The site on this four-helix bundle protein posed a problem of mixed chemistry. Its helices displayed leucines, a valine and aromatic rings, which favor burial, close to acidic side chains, which need water or a polar partner. A nanobody had to cover the first kind without stranding the second. All structures and outcomes described here were computed, and none was measured in an experiment.

Target sequence: MRDFRKYDVWALSHQLALEVYKITSEFPSSEKFQLTSQMQRAAYSIPSNIAEGCGRDSDKDFNRFLHIALGSAHELEYFFILAKDLSFINVQKQKEL

Starting nanobody: QVQLQESGGGLVQAGGSLRLSCAASGRTISIPYMGWFRQAPGKEREFVAAITLILGLTKYVDSVKGRFTISRDNSKNTVYLEMNSLKPEDTAVYYCGAPEEFSLNLDIEEDFKYWGQGTQVTVSS

Structure prediction before any mutation:
Amino acid sequence: MRDFRKYDVWALSHQLALEVYKITSEFPSSEKFQLTSQMQRAAYSIPSNIAEGCGRDSDKDFNRFLHIALGSAHELEYFFILAKDLSFINVQKQKEL
Amino acid sequence: QVQLQESGGGLVQAGGSLRLSCAASGRTISIPYMGWFRQAPGKEREFVAAITLILGLTKYVDSVKGRFTISRDNSKNTVYLEMNSLKPEDTAVYYCGAPEEFSLNLDIEEDFKYWGQGTQVTVSS
């Protein structure tokens, strides 16, 4: 089995998930169960699926979970675009991500 | 099938700034991340920085953290390295690289299959 903690992409995506929680805490409370929830889910799904894949014995299962993580990364990318266009985040915060 | 073209190198005094660009062309849709390496005379090529093209996740070698910033413009298939507070030890040929497939570590030179020709950065004291 692979140790997910030693991989750059896991470590970086974990830090991104922490930052998403920080950013979304500033979103309007009306979004708590809508955009905020969906962004947070997409964000933590990246490192969690990398970790799940690392726990698998076969390369086929490992790759399957990496593709799931990639899908969540694309979803989160869209949510950043949406949040910017709704003016929930400023341009400087988006550049830092 | 991917071609990488660096630009922006040159001579600058210590404390100065430069911006390197790496434009990707060809079959770019499959590139998962891009990075910069540098090679000083008589030394091995070393990792400088990398950025994923989805979400823009970045990694830097410790010696450049806080001074260099890697960024991307996906609409132009271009990655930038903003180099600030330059030191004479930053003098090197800077190479842009890209892998053929995704890797969970962004700084492994052997995973980079496509390379540009290199651009010289010279920092005088």
């Amino acid at each position: 089995m692979r140790d997910f903690r030693k991989y750059d992409v896991w470590a970086l995506s974990h830090q991104l998930a922490l930052e998403v929680y920080k950013i979304t805490s500033e979103f309007p409370s009306s979004e708590k169960f809508q955009l905020t929830s969906q962004m947070q889910r997409a964000a933590y799904s990246i490192p969690s699926n990398i970790a799940e894949g690392c726990g698998r014995d076969s390369d086929k299962d490992f790759n399957r979970f990496l593709h799931i993580a990639l899908g969540s990364a694309h979803e989160l990318e869209y949510f950043f675009i949406l949040a910017k266009d709704l003016s929930f985040i400023n341009v400087q915060k988006q550049k830092e991500l | 099938q991917v071609q990488l073209q660096e630009s922006g190198g040159g001579l600058v005094q210590a404390g100065g700034s430069l911006r390197l660009s790496c434009a990707a062309s060809g079959r770019t849709i499959s590139i998962p991340y891009m990075g910069w390496f540098r090679q000083a005379p008589g030394k091995e090529r070393e990792f400088v920085a990398a950025i994923t093209l989805i979400l823009g996740l970045t990694k830097y070698v410790d010696s450049v953290k806080g001074r260099f910033t890697i960024s991307r413009d996906n609409s132009k298939n271009t990655v930038y390295l903003e180099m600030n507070s330059l030191k004479p030890e930053d003098t090197a040929v800077y190479y842009c690289g890209a892998p053929e497939e995704f890797s969970l570590n962004l700084d492994i030179e052997e995973d980079f299959k496509y390379w540009g020709q290199g651009t010289q950065v010279t920092v005088s004291s």

Residues are numbered sequentially along each chain, with no antibody numbering scheme. At the start, the binder's CDR2 lay against target L12, L16 and the stretch from A73 to F80, while CDR3 ran alongside target Y7, D8 and V9. Each round modified the working design, the best so far, and was compared with it.

## Round 1: L57R

L57R in CDR2 was predicted to diminish binding. The leucine had rested against target L12, S13 and L16, whereas the arginine variant could not be placed reliably. A long, positively charged side chain probably suited this mostly nonpolar patch poorly, and the leucine stayed.

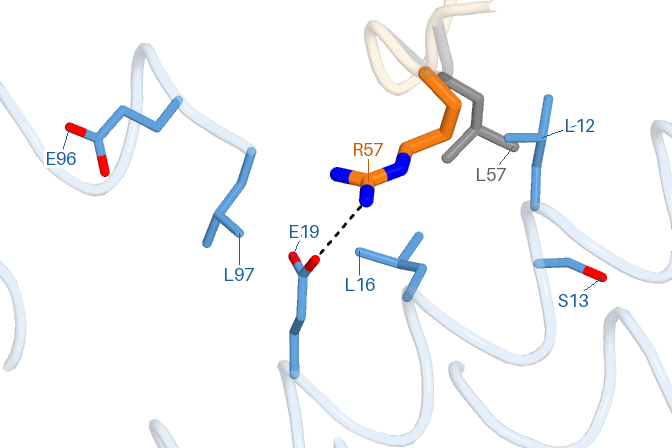
L57R near target L12, S13 and L16, with the old side chain gray, the new one orange and target residues blue. Each close-up shows one of several predicted models, with close polar atoms joined by dashes; the text counts only contacts that most of the models share.

## Round 2: G56F

G56F in CDR2 scored about level with the working design and was not kept. Like the glycine, the phenylalanine only grazed target L97, so the ring apparently found little to bury. The salt bridge from binder framework residue R72 to target E77 also disappeared.

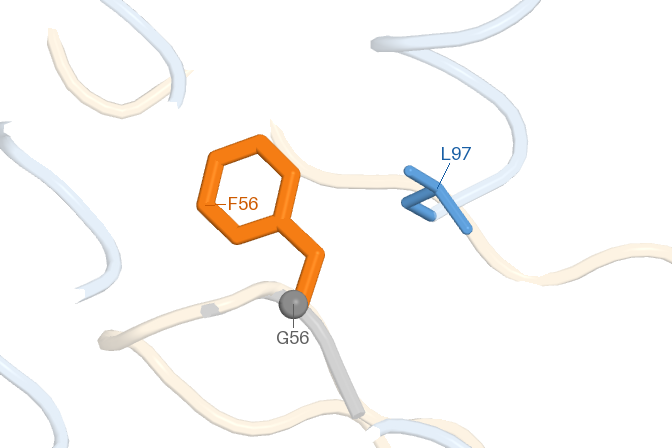
G56F beside target L97.

## Round 3: K59R

K59R in CDR2 was expected to hurt. The lysine had lain against target D8 and formed a salt bridge with it; with arginine, no dependable pose emerged. Since the charge was conserved, the broader guanidinium group may have been the difficulty. Lysine was retained.

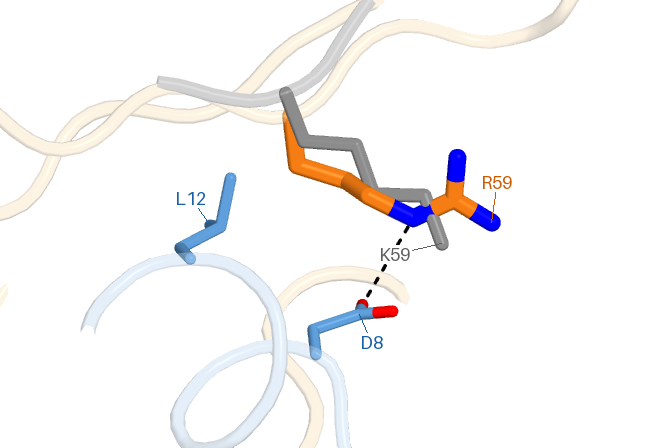
K59R with target D8 and L12.

## Round 4: L55Y and L104I

Together, L55Y and L104I scored far below the working design and were discarded. In CDR2, L55 had touched target L16, A73, L76, E77 and F80, and hydrogen-bonded to E77 through its backbone. In CDR3, L104 had contacted target Y7, V9, I50, F62 and L66 while pairing its backbone with D8 and V9. The variant's placement was uncertain. Either the larger ring or the β-branched isoleucine could have spoiled the fit.

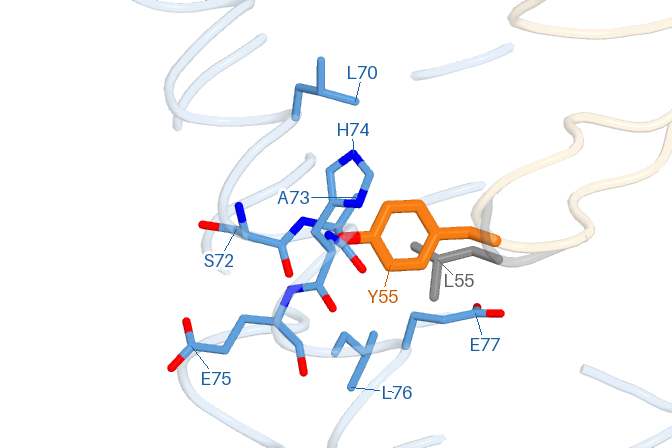
L55Y laid onto the earlier design's pose, near target A73, L76 and E77.

## Round 5: L57K and L106F

The pair L57K and L106F was predicted to diminish binding sharply. Neither L57's contacts with target L12, S13 and L16 nor those of CDR3 residue L106, with target V9 and through its backbone with D8, could be followed into a trustworthy pose. A positive charge at 57 recalled round 1, but the phenylalanine might equally have been responsible. Both were dropped.

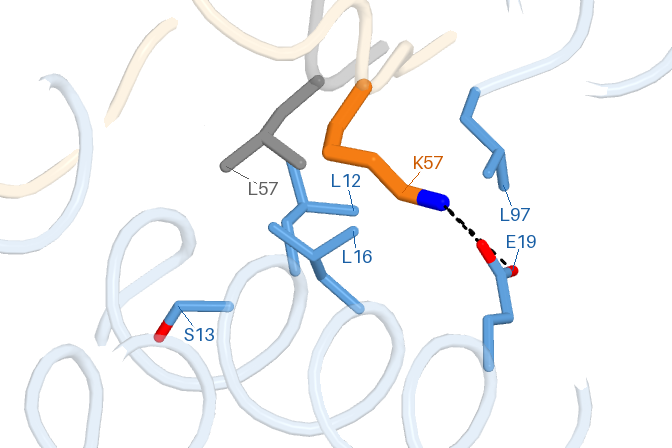
L57K near target L12, S13 and L16.

## Round 6: L106D

L106D was expected to hurt badly, and it left the binder's position unresolved. It replaced a leucine touching target V9 with a carboxylate near target D8, which already had binder D107 nearby. Lost nonpolar contact and added repulsion were both plausible causes, and the leucine remained.

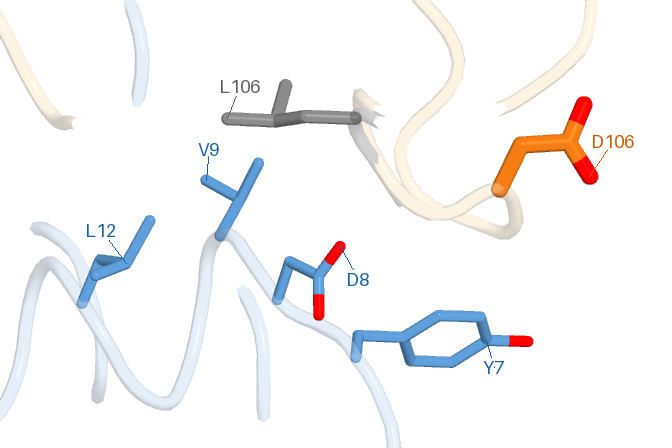
L106D laid onto the earlier design's pose, with target Y7, D8, V9 and L12.

## Round 7: M34T and L53R

M34T in CDR1 with L53R in CDR2 scored above the working design, and both were carried forward. Neither position touched the target consistently before or after, and binder I54 lost its contact with target E77. The contacts therefore did not explain the gain, nor could it be assigned to either substitution.

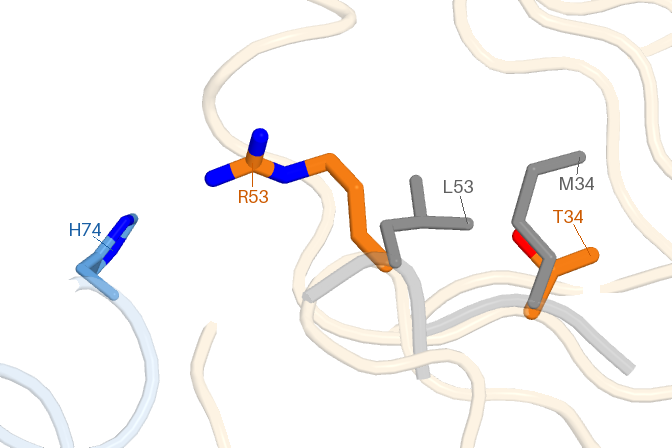
L53R and M34T, shown with target H74.

## Round 8: Y33F and L55G

Y33F in CDR1 combined with L55G was predicted to boost binding, and the pair entered the working design. Position 33 had no persistent target contact with either ring. Glycine at 55 gave up the leucine's contacts with target L16, A73, L76, E77 and F80, but made a main-chain hydrogen bond with target L97.

The surroundings reorganized too. Binder R53 took over the salt bridge to target E77 from R72, which now hydrogen-bonded to the backbone of target K95. Binder I54 regained target E77 and left H74, while L104 lost target I50. Removing a side chain may have let CDR2 approach the target's C-terminal backbone, although Y33F's share could not be separated.

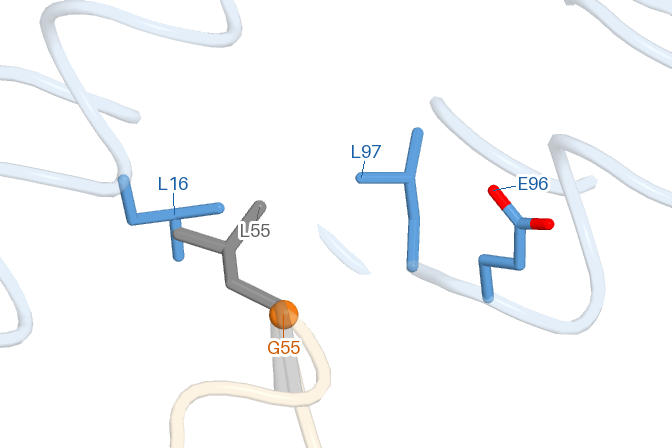
L55G near target L16, E96 and L97, with the old binder laid onto the new pose.

## Round 9: F102L

F102L in CDR3 was expected to help and was adopted. By this stage the phenylalanine lay against target H67 and L70; the leucine kept H67 and exchanged L70 for L66. A smaller, more flexible hydrophobic group perhaps settled more easily against this helix, beside binder L104.

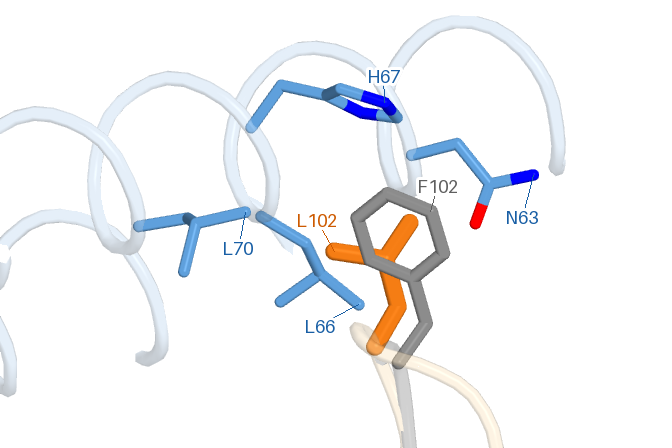
F102L with target N63, L66, H67 and L70.

## Round 10: G55R

G55R scored far below the working design, so glycine stayed. The glycine's backbone had bonded to target L97, while the arginine variant had no reliable placement. A large side chain probably obstructed that close approach, despite the acidic target residues nearby.

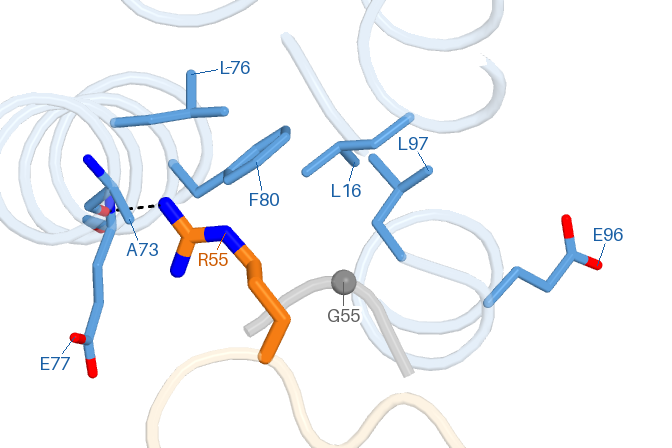
G55R among target residues including L16, E77, E96 and L97.

## Round 11: S103W

S103W in CDR3 left predicted binding essentially unchanged. Serine had only brushed target V9, whereas tryptophan lay against both D8 and V9. Its neighbor, binder L104, meanwhile lost side-chain contact with target V9 and L66, so one gain seemed to offset another loss. The serine was kept.

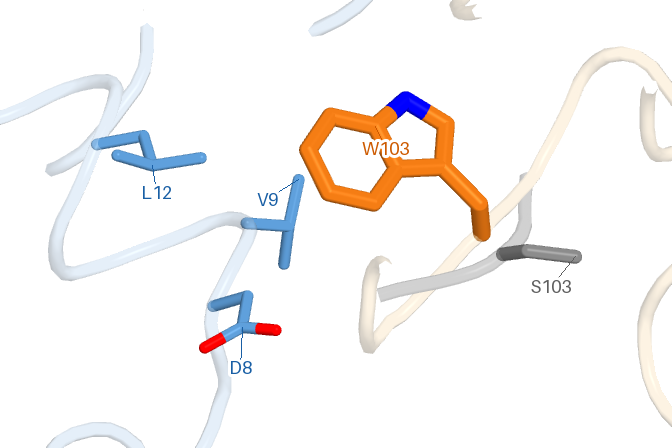
S103W with target D8, V9 and L12.

## Round 12: I54F

I54F was predicted to diminish binding substantially and was set aside. The ring preserved isoleucine's contacts with target A73 and E77 and added H74. In CDR3, however, binder E101 lost target L70, L102 lost H67 and L104 lost V9. Extra bulk in CDR2 may have shifted the binder enough to loosen the other loop.

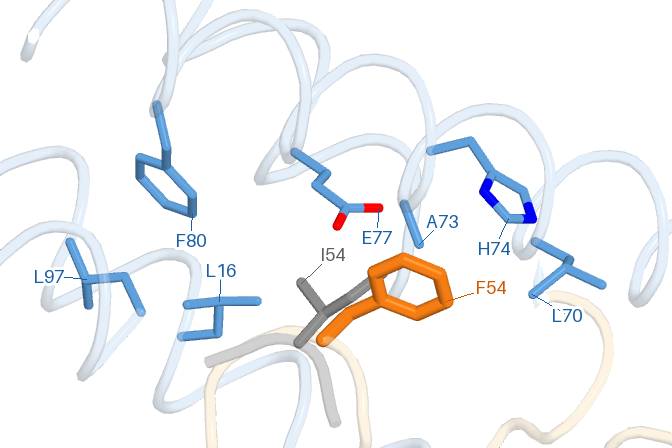
I54F with target residues including A73, H74 and E77.

## Round 13: I54M

I54M also scored far below the working design. Where isoleucine had sat against target A73 and E77, methionine gave no convincing pose. Hydrophobicity alone seemed insufficient, suggesting that the compact, branched shape mattered, and isoleucine stayed.

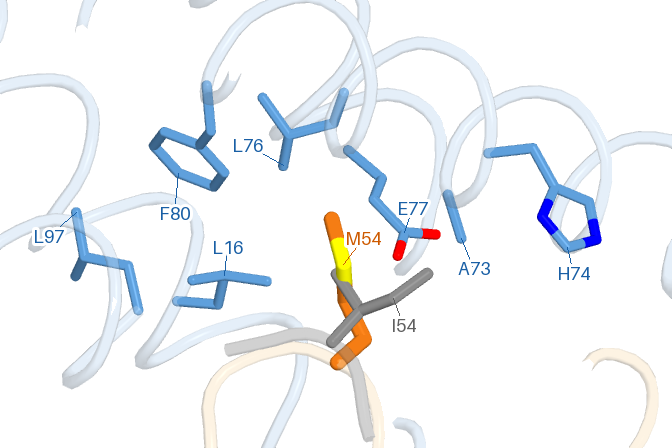
I54M near target A73, H74 and E77.

## Round 14: L57Q

L57Q was predicted to boost binding and joined the working design. Glutamine touched target L12 and L16 just as leucine had, so the contacts alone did not account for the improvement. Its methylenes could plausibly cover the leucines while its neutral amide stayed solvated. This suggested that charge or length had been the trouble with arginine, although the surrounding design had since changed.

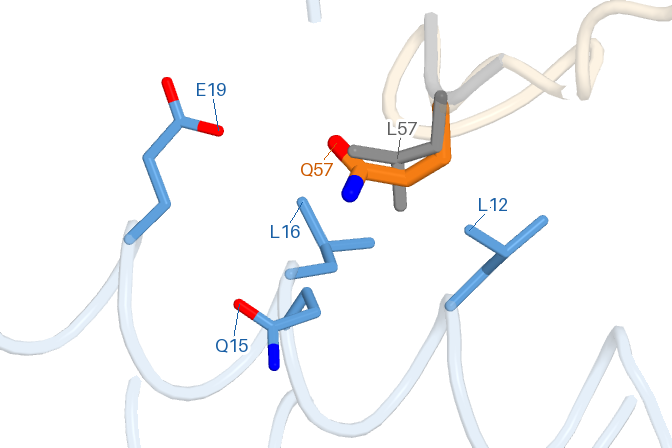
L57Q with target L12, Q15, L16 and E19.

## Round 15: D107I

D107I in CDR3 was expected to hurt severely. The aspartate had sat close to the like charge of target D8, yet removing that apparent repulsion left the pose in doubt. The interface contacts offered no explanation; aspartate may have supported the loop's conformation. It was retained.

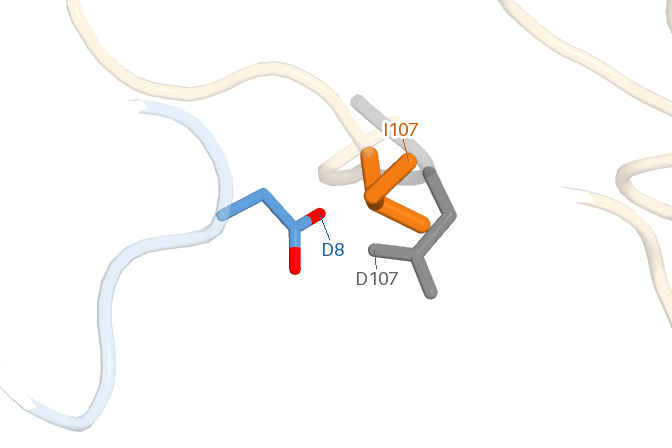
D107I laid onto the earlier design's pose, beside target D8.

## Round 16: I54N and L102S

Combining I54N with L102S scored far below the working design, and neither was kept. Binder I54 had contacted target A73 and E77, and L102 had contacted target L66 and H67. With polar groups at both positions, the binder could not be placed with confidence. Lost hydrophobic burial was a likely cause, but neither substitution was tested alone.

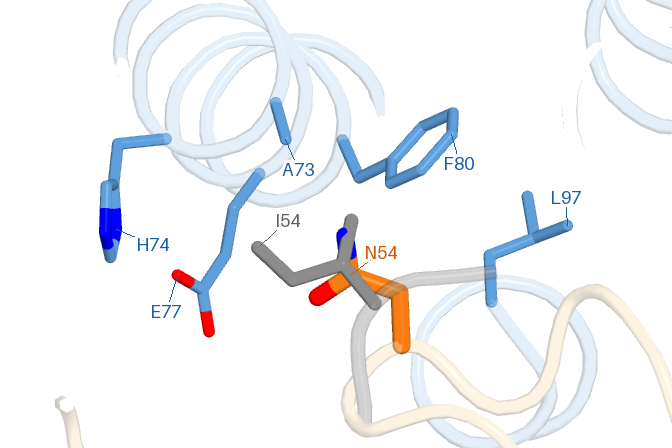
I54N laid onto the earlier design's pose, near target A73, H74 and E77.

## What this target wanted

The best design was that of round 14, carrying Y33F, M34T, L53R, L55G, L57Q and F102L. It scored far above the start, and its interface was predicted with confidence.

Final nanobody: QVQLQESGGGLVQAGGSLRLSCAASGRTISIPFTGWFRQAPGKEREFVAAITRIGGQTKYVDSVKGRFTISRDNSKNTVYLEMNSLKPEDTAVYYCGAPEELSLNLDIEEDFKYWGQGTQVTVSS

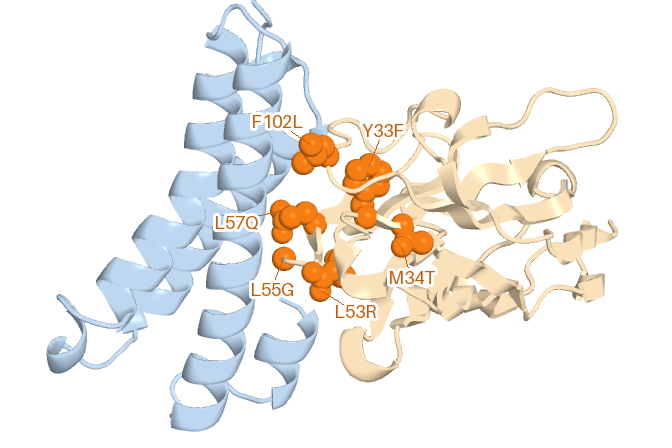
The final complex, with the target pale blue, the binder pale orange and side chains that differ from the start as orange spheres.

In CDR2, the predictions favored a compact, branched isoleucine at 54 against target A73 and E77, glycine at 55 bonding to the backbone of target L97, and neutral glutamine at 57 over target L12 and L16. Binder R53 and K59 paired with target E77 and D8, respectively, while framework R72 bonded to the backbone of target K95 through L97.

In CDR3, they favored leucine at 102 against target L66 and H67, and retained L104 against target Y7, V9, F62 and L66. The backbone of binder L104 paired with target D8 and V9, with N105 and L106 also hydrogen-bonding to D8. Binder E101 and F33 completed the surface at target L70 and V9.

The predictions argued against phenylalanine or methionine at 54, arginine at 55, 57 or 59, aspartate at 106, and isoleucine in place of D107. Large rings at 56 and 103 brought no expected benefit. Overall, they favored modest side chains over the nonpolar patches, positive partners for the target's D8 and E77, and room for the two backbones to meet.